Mutating a minibinder against a gammaproteobacterial HIT family protein

The target was a HIT family protein from Gammaproteobacteria: MDCVFCQIGQGRAPAARVFEDEHCCAFMDIHPLGRGHVLVIPKTHVVQITELSDPVSNHLFSVARNILKAQRVVGWGVDGTNLLINDGKAANQTLPHTHIHVIPREKGDSLKSAGRLLLHVTGLFGPKTRPHILQEQAEALRNALETPSG

The starting design was a 91-residue minibinder: MEEIDFYQDDLDEFESIENLKKKIDFLESIDVDGLAENVEEIFGYDDDFELVQAMSLINGIEDKDEAILKAKEIFLLFLRIQLKAAKLAAQ

Here is the predicted structure of the unmutated complex.
Amino acid sequence: MDCVFCQIGQGRAPAARVFEDEHCCAFMDIHPLGRGHVLVIPKTHVVQITELSDPVSNHLFSVARNILKAQRVVGWGVDGTNLLINDGKAANQTLPHTHIHVIPREKGDSLKSAGRLLLHVTGLFGPKTRPHILQEQAEALRNALETPSG
Amino acid sequence: MEEIDFYQDDLDEFESIENLKKKIDFLESIDVDGLAENVEEIFGYDDDFELVQAMSLINGIEDKDEAILKAKEIFLLFLRIQLKAAKLAAQ
């Protein structure tokens, strides 16, 4: 029971939750690389994405894509988004539970974002965002998911 | 010294040049003991144990003081990049 993502997926640890279904959970990253940064996880504990069955891995991506669409409805990352999986130690996977990063990007953020990526690839998490801000962001995304455009 | 807020609540906004300089000056002046007492506030980890675990996993550093000082070096580089970005945006 040491995996924090398992605890979040089981409802036993706090998180600013955005989406949940039978197989997946999505919540705000507390050390965001961009405004509105969301993590999407399978509830099943696997370390690398290649350990998931095709249906579950396809569903995980579908959830991530829907999060991305919701972010753009809210007005985040309208001009770009990074979808990133750090799969394996060489790719700087620091938490052994596979997860997709959905990171909104903004115009003119390249150098600022590069600095955050520097922290990310060197093992530091980076600055936190306060929980009440993350909860507000999660609520906005939940509302956008309930009213999809199309 | 002045109270310095290391939280990053609005990632769309550039942090002020003045505030970034204060953070850099603070981190350049603080020793390893002061850093250890403020790991959560400065680096965003829950405690120094979590920081050491991360530094061990990615960088192979297991000594607590060495891990904290390396984190300081990396965070200073990050802040200097943020300062450069803020200065360019102000042009």

The site combined a largely hydrophobic target helix, L111 to T122, with the loop after it, which presented L124, F125 and P127 and then the basic K128 and R130. Target loops around R35 and T94 flanked this surface. The binder laid helix 4 along the target helix, brought helix 3 up to T94, and ran an N-terminal loop past R130 and R35. All structures and binding outcomes here were computed, not measured.

Following L88I, in helix 4 of the starting design, the complex was predicted to be about equally stable. Leucine and isoleucine both only grazed target L111, so moving the side-chain branch probably had little to act on. The starting sequence remained the working design.

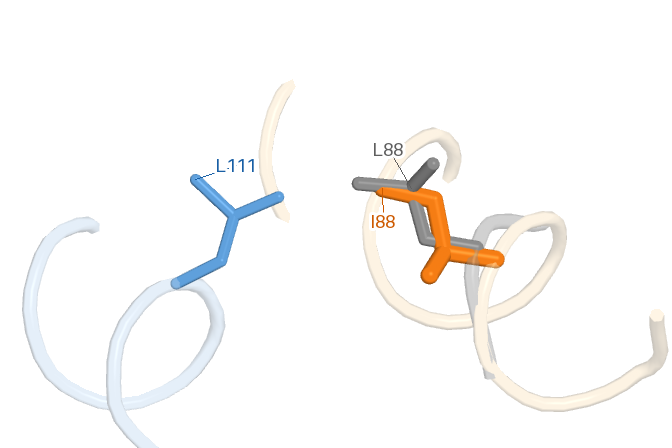
L88I beside target L111, with the old side chain in gray, the new one in orange and the target in blue. Dashes in these pictures mark polar contacts in a single prediction; some don't hold up in repeat predictions, and the text doesn't count them.

The next mutant, G44L, was modelled as about as tight a binder as the working design and was not kept. The backbone of this loop glycine had hydrogen-bonded to target H31, whereas leucine rested against target P127 and K128. Binder E40 also lost its salt bridge to K128, so the new packing may have just offset the polar losses.

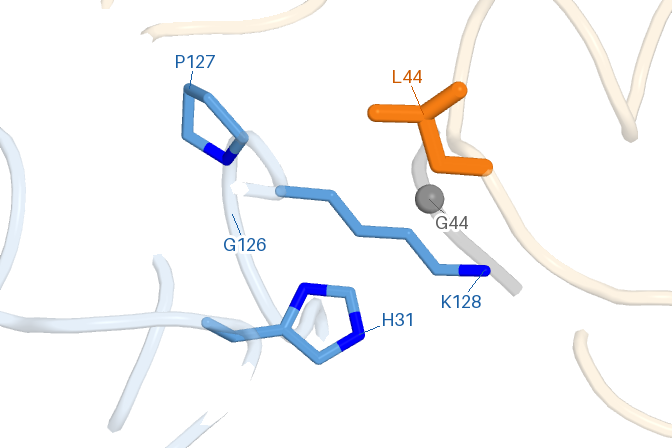
G44L with target H31, G126, P127 and K128.

Applied to the working design, the loop mutations L11I and Y45F were predicted to be binding-neutral and were dropped. Isoleucine covered the same target patch as leucine, P32 to R35 and R116, though its backbone no longer bonded to R116. Phenylalanine stayed against target L124 and F125 but lacked the hydroxyl that had bonded to the G123 backbone, which suggested that this bond was dispensable.

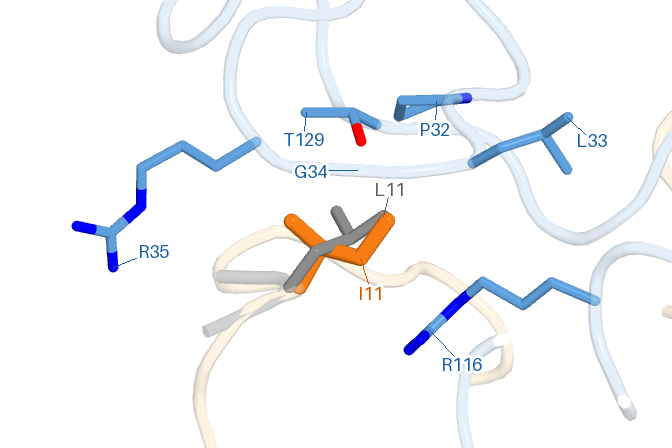
L11I with target P32 to R35, R116 and T129.

After Q82Y, the binder was expected to hold the target more loosely than the working design did. In helix 4, glutamine had both touched target K112 and hydrogen-bonded to its backbone. Tyrosine kept only the touch, and binder L11 lost its own backbone bond to K112. The ring seemed a poor substitute for a slim amide here, and Q82 stayed.

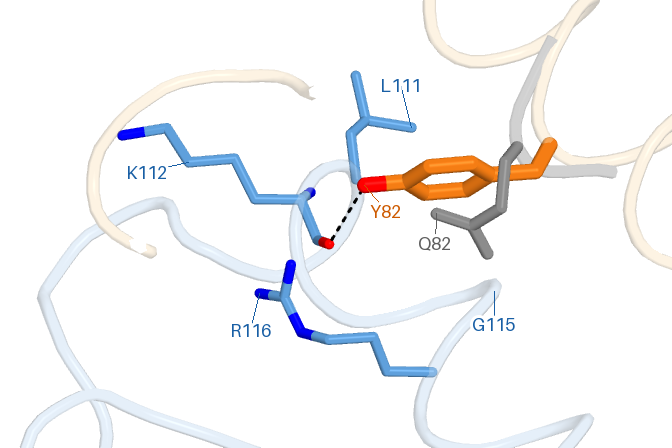
Q82Y with target L111, K112, G115 and R116, the old binder laid onto the new pose.

With L88Y, the computed complex was about as stable as before, and leucine was retained. Where leucine had brushed target L111, tyrosine made no lasting contact, consistent with this end of helix 4 lying outside the useful interface.

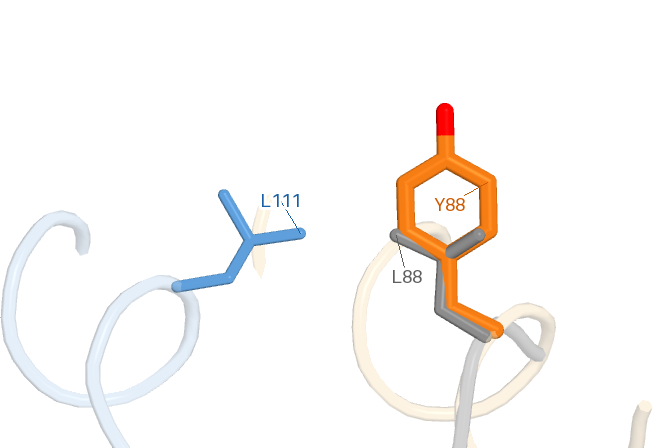
L88Y beside target L111.

The helix 4 mutant A71M was predicted to bind about as tightly as the working design and was set aside. Methionine met target L124 just as alanine had. Binder M55 gained contact with L124 while binder I74 lost contact with target T122, so the extra bulk appeared only to redistribute the packing.

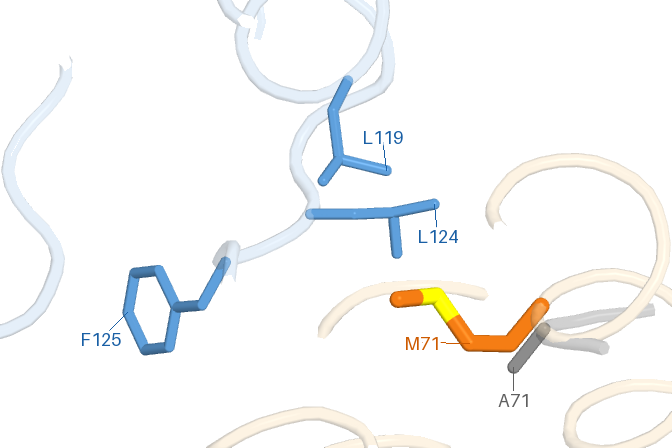
A71M with target L119, L124 and F125.

Together, E13V and L57R left predicted binding about unchanged, and neither was carried forward. Binder loop position 13 only skimmed target K112 with either side chain. In helix 3, arginine replaced leucine's packing against target T94 with a hydrogen bond to its backbone. Binder L11 and D12 meanwhile lost backbone bonds to the target and binder Q8 gained new bonds, perhaps an even trade.

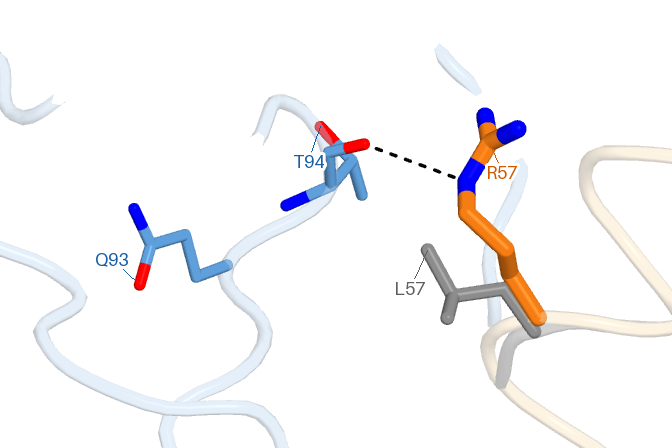
L57R with target Q93 and T94.

After L11S and Y45F, the modelled binder held on about as tightly as the working design, which stayed as it was. Serine gave up leucine's broad patch and its backbone bonds, scarcely reaching target R35, and phenylalanine again lost the bond to target G123. Binder Q8 found the target backbone at P32 and P127, and binder D10 reached target I133, but the contacts did not fully explain why so much loss was tolerated.

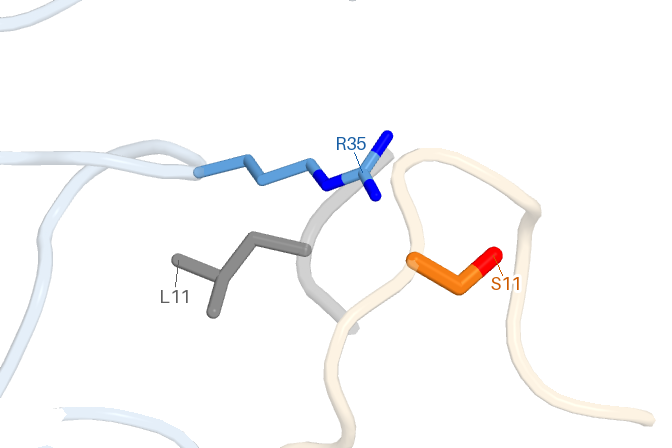
L11S beside target R35, the old binder laid onto the new pose.

Following I58H, the complex was predicted to be more stable, and this mutant became the working design. Histidine kept the helix 3 contacts that isoleucine had made with target N92, T94, T122 and G123, and added a hydrogen bond to T94. This patch was largely polar, so a ring able both to fill it and to bond with it plausibly suited it better than a hydrocarbon.

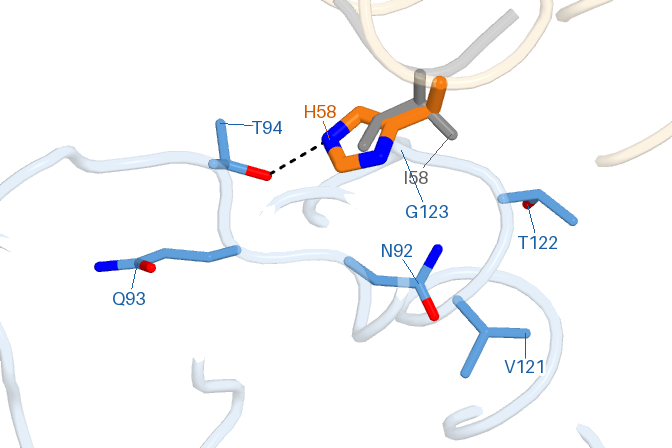
I58H with target N92 to T94 and V121 to G123.

The loop mutations D12Y and F14Y gave a binder computed to be tighter than the working design, and both were kept. Aspartate had formed a salt bridge with target R35 but sat close to the like charge of target E106. Y12 lay against both, and Y14 retained phenylalanine's contact with target K112. Although binder D10 also lost its bridge to R35, relief of repulsion and added aromatic surface may have outweighed the losses. Neither mutation was tested alone.

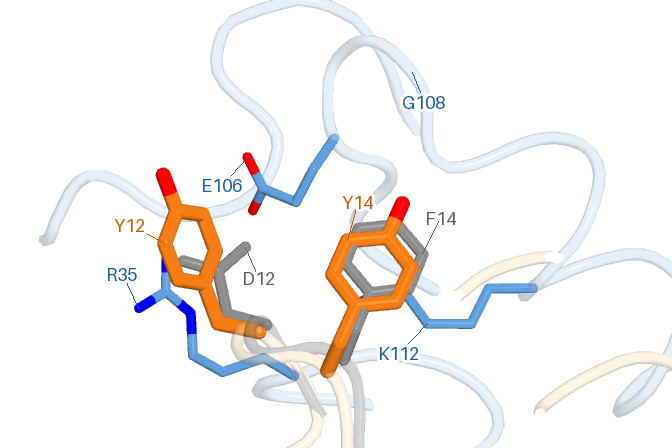
D12Y and F14Y with target R35, E106, G108 and K112.

Applied to this working design, L11G and A54S disfavored predicted binding and were discarded. Glycine made backbone bonds to target K112 and R116 but none of leucine's packing. In helix 3, serine bonded to the backbone of target G123, which alanine had hardly reached. Lost packing alone was a weak explanation, since L11S had been tolerated earlier. Glycine may have loosened the loop, or S54 may have carried a cost of its own.

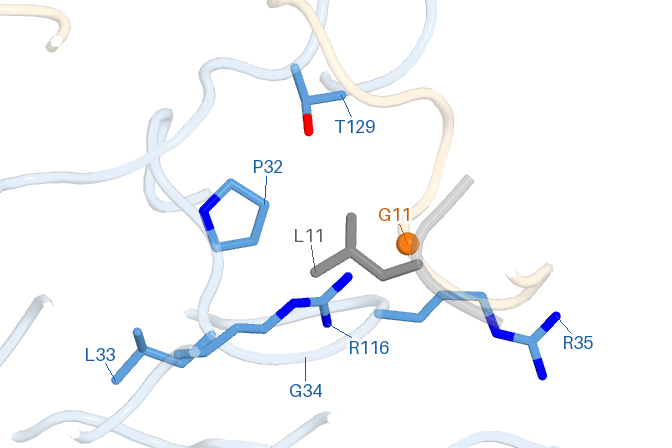
L11G with target P32 to R35, R116 and T129.

After Q8N and F78M, the binder's predicted hold was looser than that of the working design, so neither was adopted. Asparagine preserved the loop's backbone bonds but lost glutamine's side-chain bonds to target P32 and P127. In helix 4, methionine still touched target G115 and L119 but not R116 or P127, and binder F75 also lost P127. Weaker engagement around that proline was a plausible cause, and either mutation could have contributed.

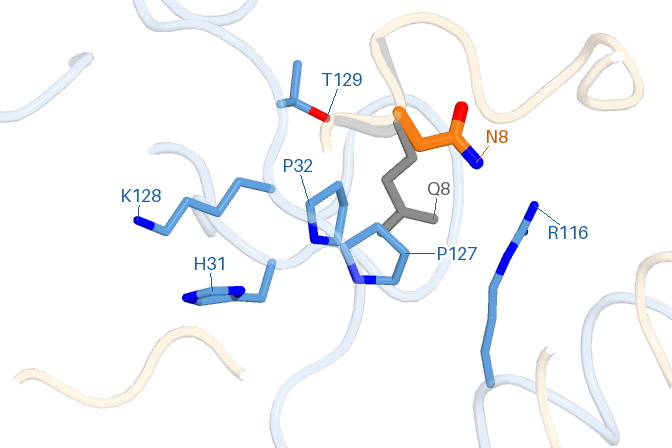
Q8N with target H31, P32, R116 and P127 to T129.

Following I30T and I74Y, the modelled complex was more stable, and both entered the working design. Binder position 30 had no persistent target contact before or after. In helix 4, tyrosine sat against target T122 and L124 as isoleucine had, while binder M55 gained contact with L124. The larger ring may have filled this region better, but the contacts did not settle the cause or exclude an indirect effect of T30.

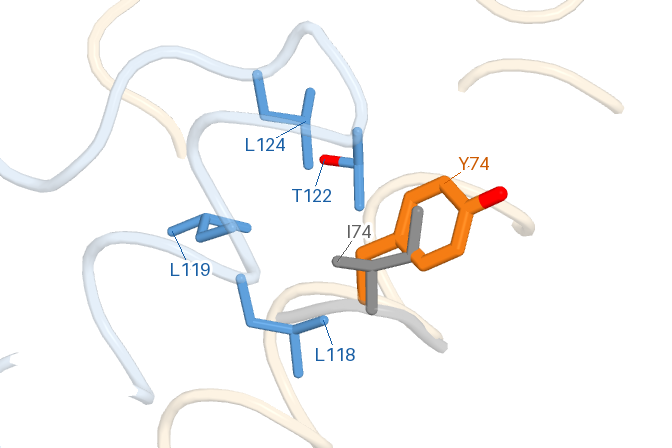
I74Y with target L118, L119, T122 and L124.

The mutant carrying H58N and A71I was predicted to be a looser binder than the working design and was not kept. Asparagine bonded to the backbone of target G123 but lost histidine's contact with N92 and its bond to T94. Isoleucine, like alanine, touched target L124, while binder Y45 and M55 lost contact with it. The shorter reach at position 58 or crowding by a branched residue at 71 could have been responsible.

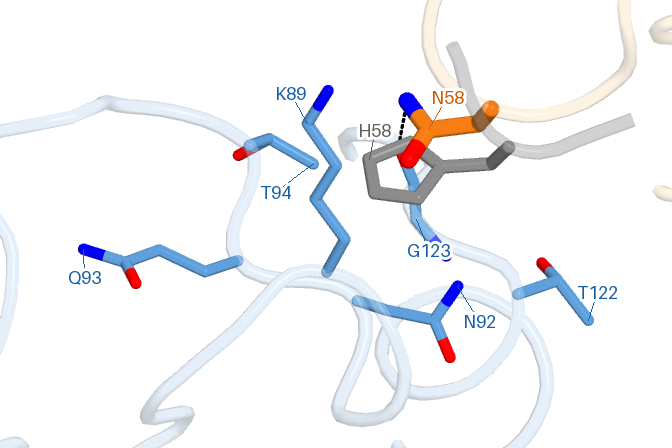
H58N with target K89, N92 to T94, T122 and G123.

Introduced together, D9N and F75W were computed to disfavor binding, leaving the working design unchanged. In the binder loop, asparagine kept aspartate's packing and its bond to the target R130 backbone but could not form the salt bridge. In helix 4, tryptophan added target G126 to phenylalanine's contacts with L119 and P127. The missing charge was the more visible explanation, although the larger ring could also have fitted poorly.

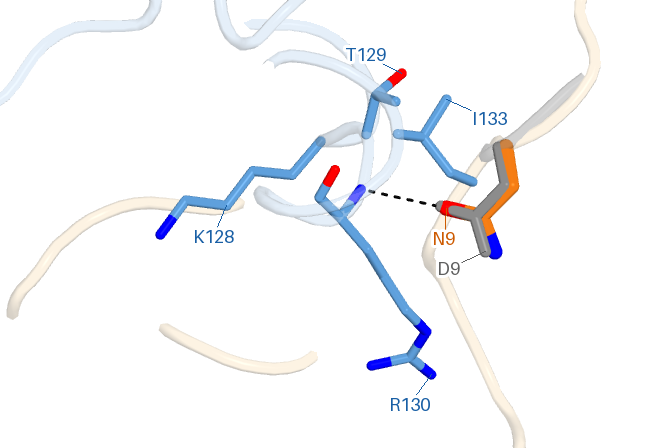
D9N with target K128, T129, R130 and I133.

The best design carried D12Y, F14Y, I30T, I58H and I74Y. Its interface was modelled with confidence, and it was predicted to bind far better than the start: MEEIDFYQDDLYEYESIENLKKKIDFLESTDVDGLAENVEEIFGYDDDFELVQAMSLHNGIEDKDEAILKAKEYFLLFLRIQLKAAKLAAQ

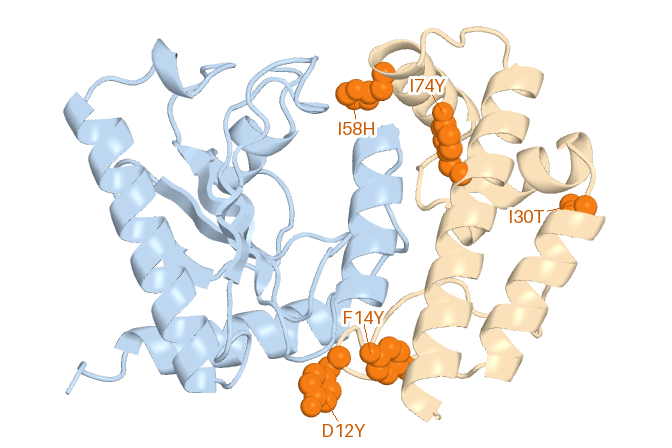
The final complex, with the target in pale blue, the binder in pale orange and side chains that differ from the start as orange spheres.

Overall, the predictions favored a binder with a hydrophobic, aromatic face on helix 4, where Y74, F75, L77, F78 and I81 covered the target from L111 to P127. Around that face they favored specific polar partners: histidine at binder position 58 for target T94, and glutamine at 82 for the backbone of target K112. In the N-terminal loop, the preferred design kept aspartate at 9 opposite target R130 and glutamine at 8 beside target P127, with tyrosines at 12 and 14 near the mixed charges of target R35, E106 and K112. These loop preferences, like those at 74, 75 and 78, rested on paired mutations.

Binder positions 13, 44, 45, 57 and 88 accepted the substitutions tried without predicted gain, as did position 11 with isoleucine or serine and 71 with methionine. The predictions argued against tyrosine at 82 and against the pairs L11G with A54S, Q8N with F78M, H58N with A71I, and D9N with F75W. Read cautiously, they favored keeping glycine out of position 11, preserving reach toward target T94 and P127, and leaving a negative charge opposite target R130.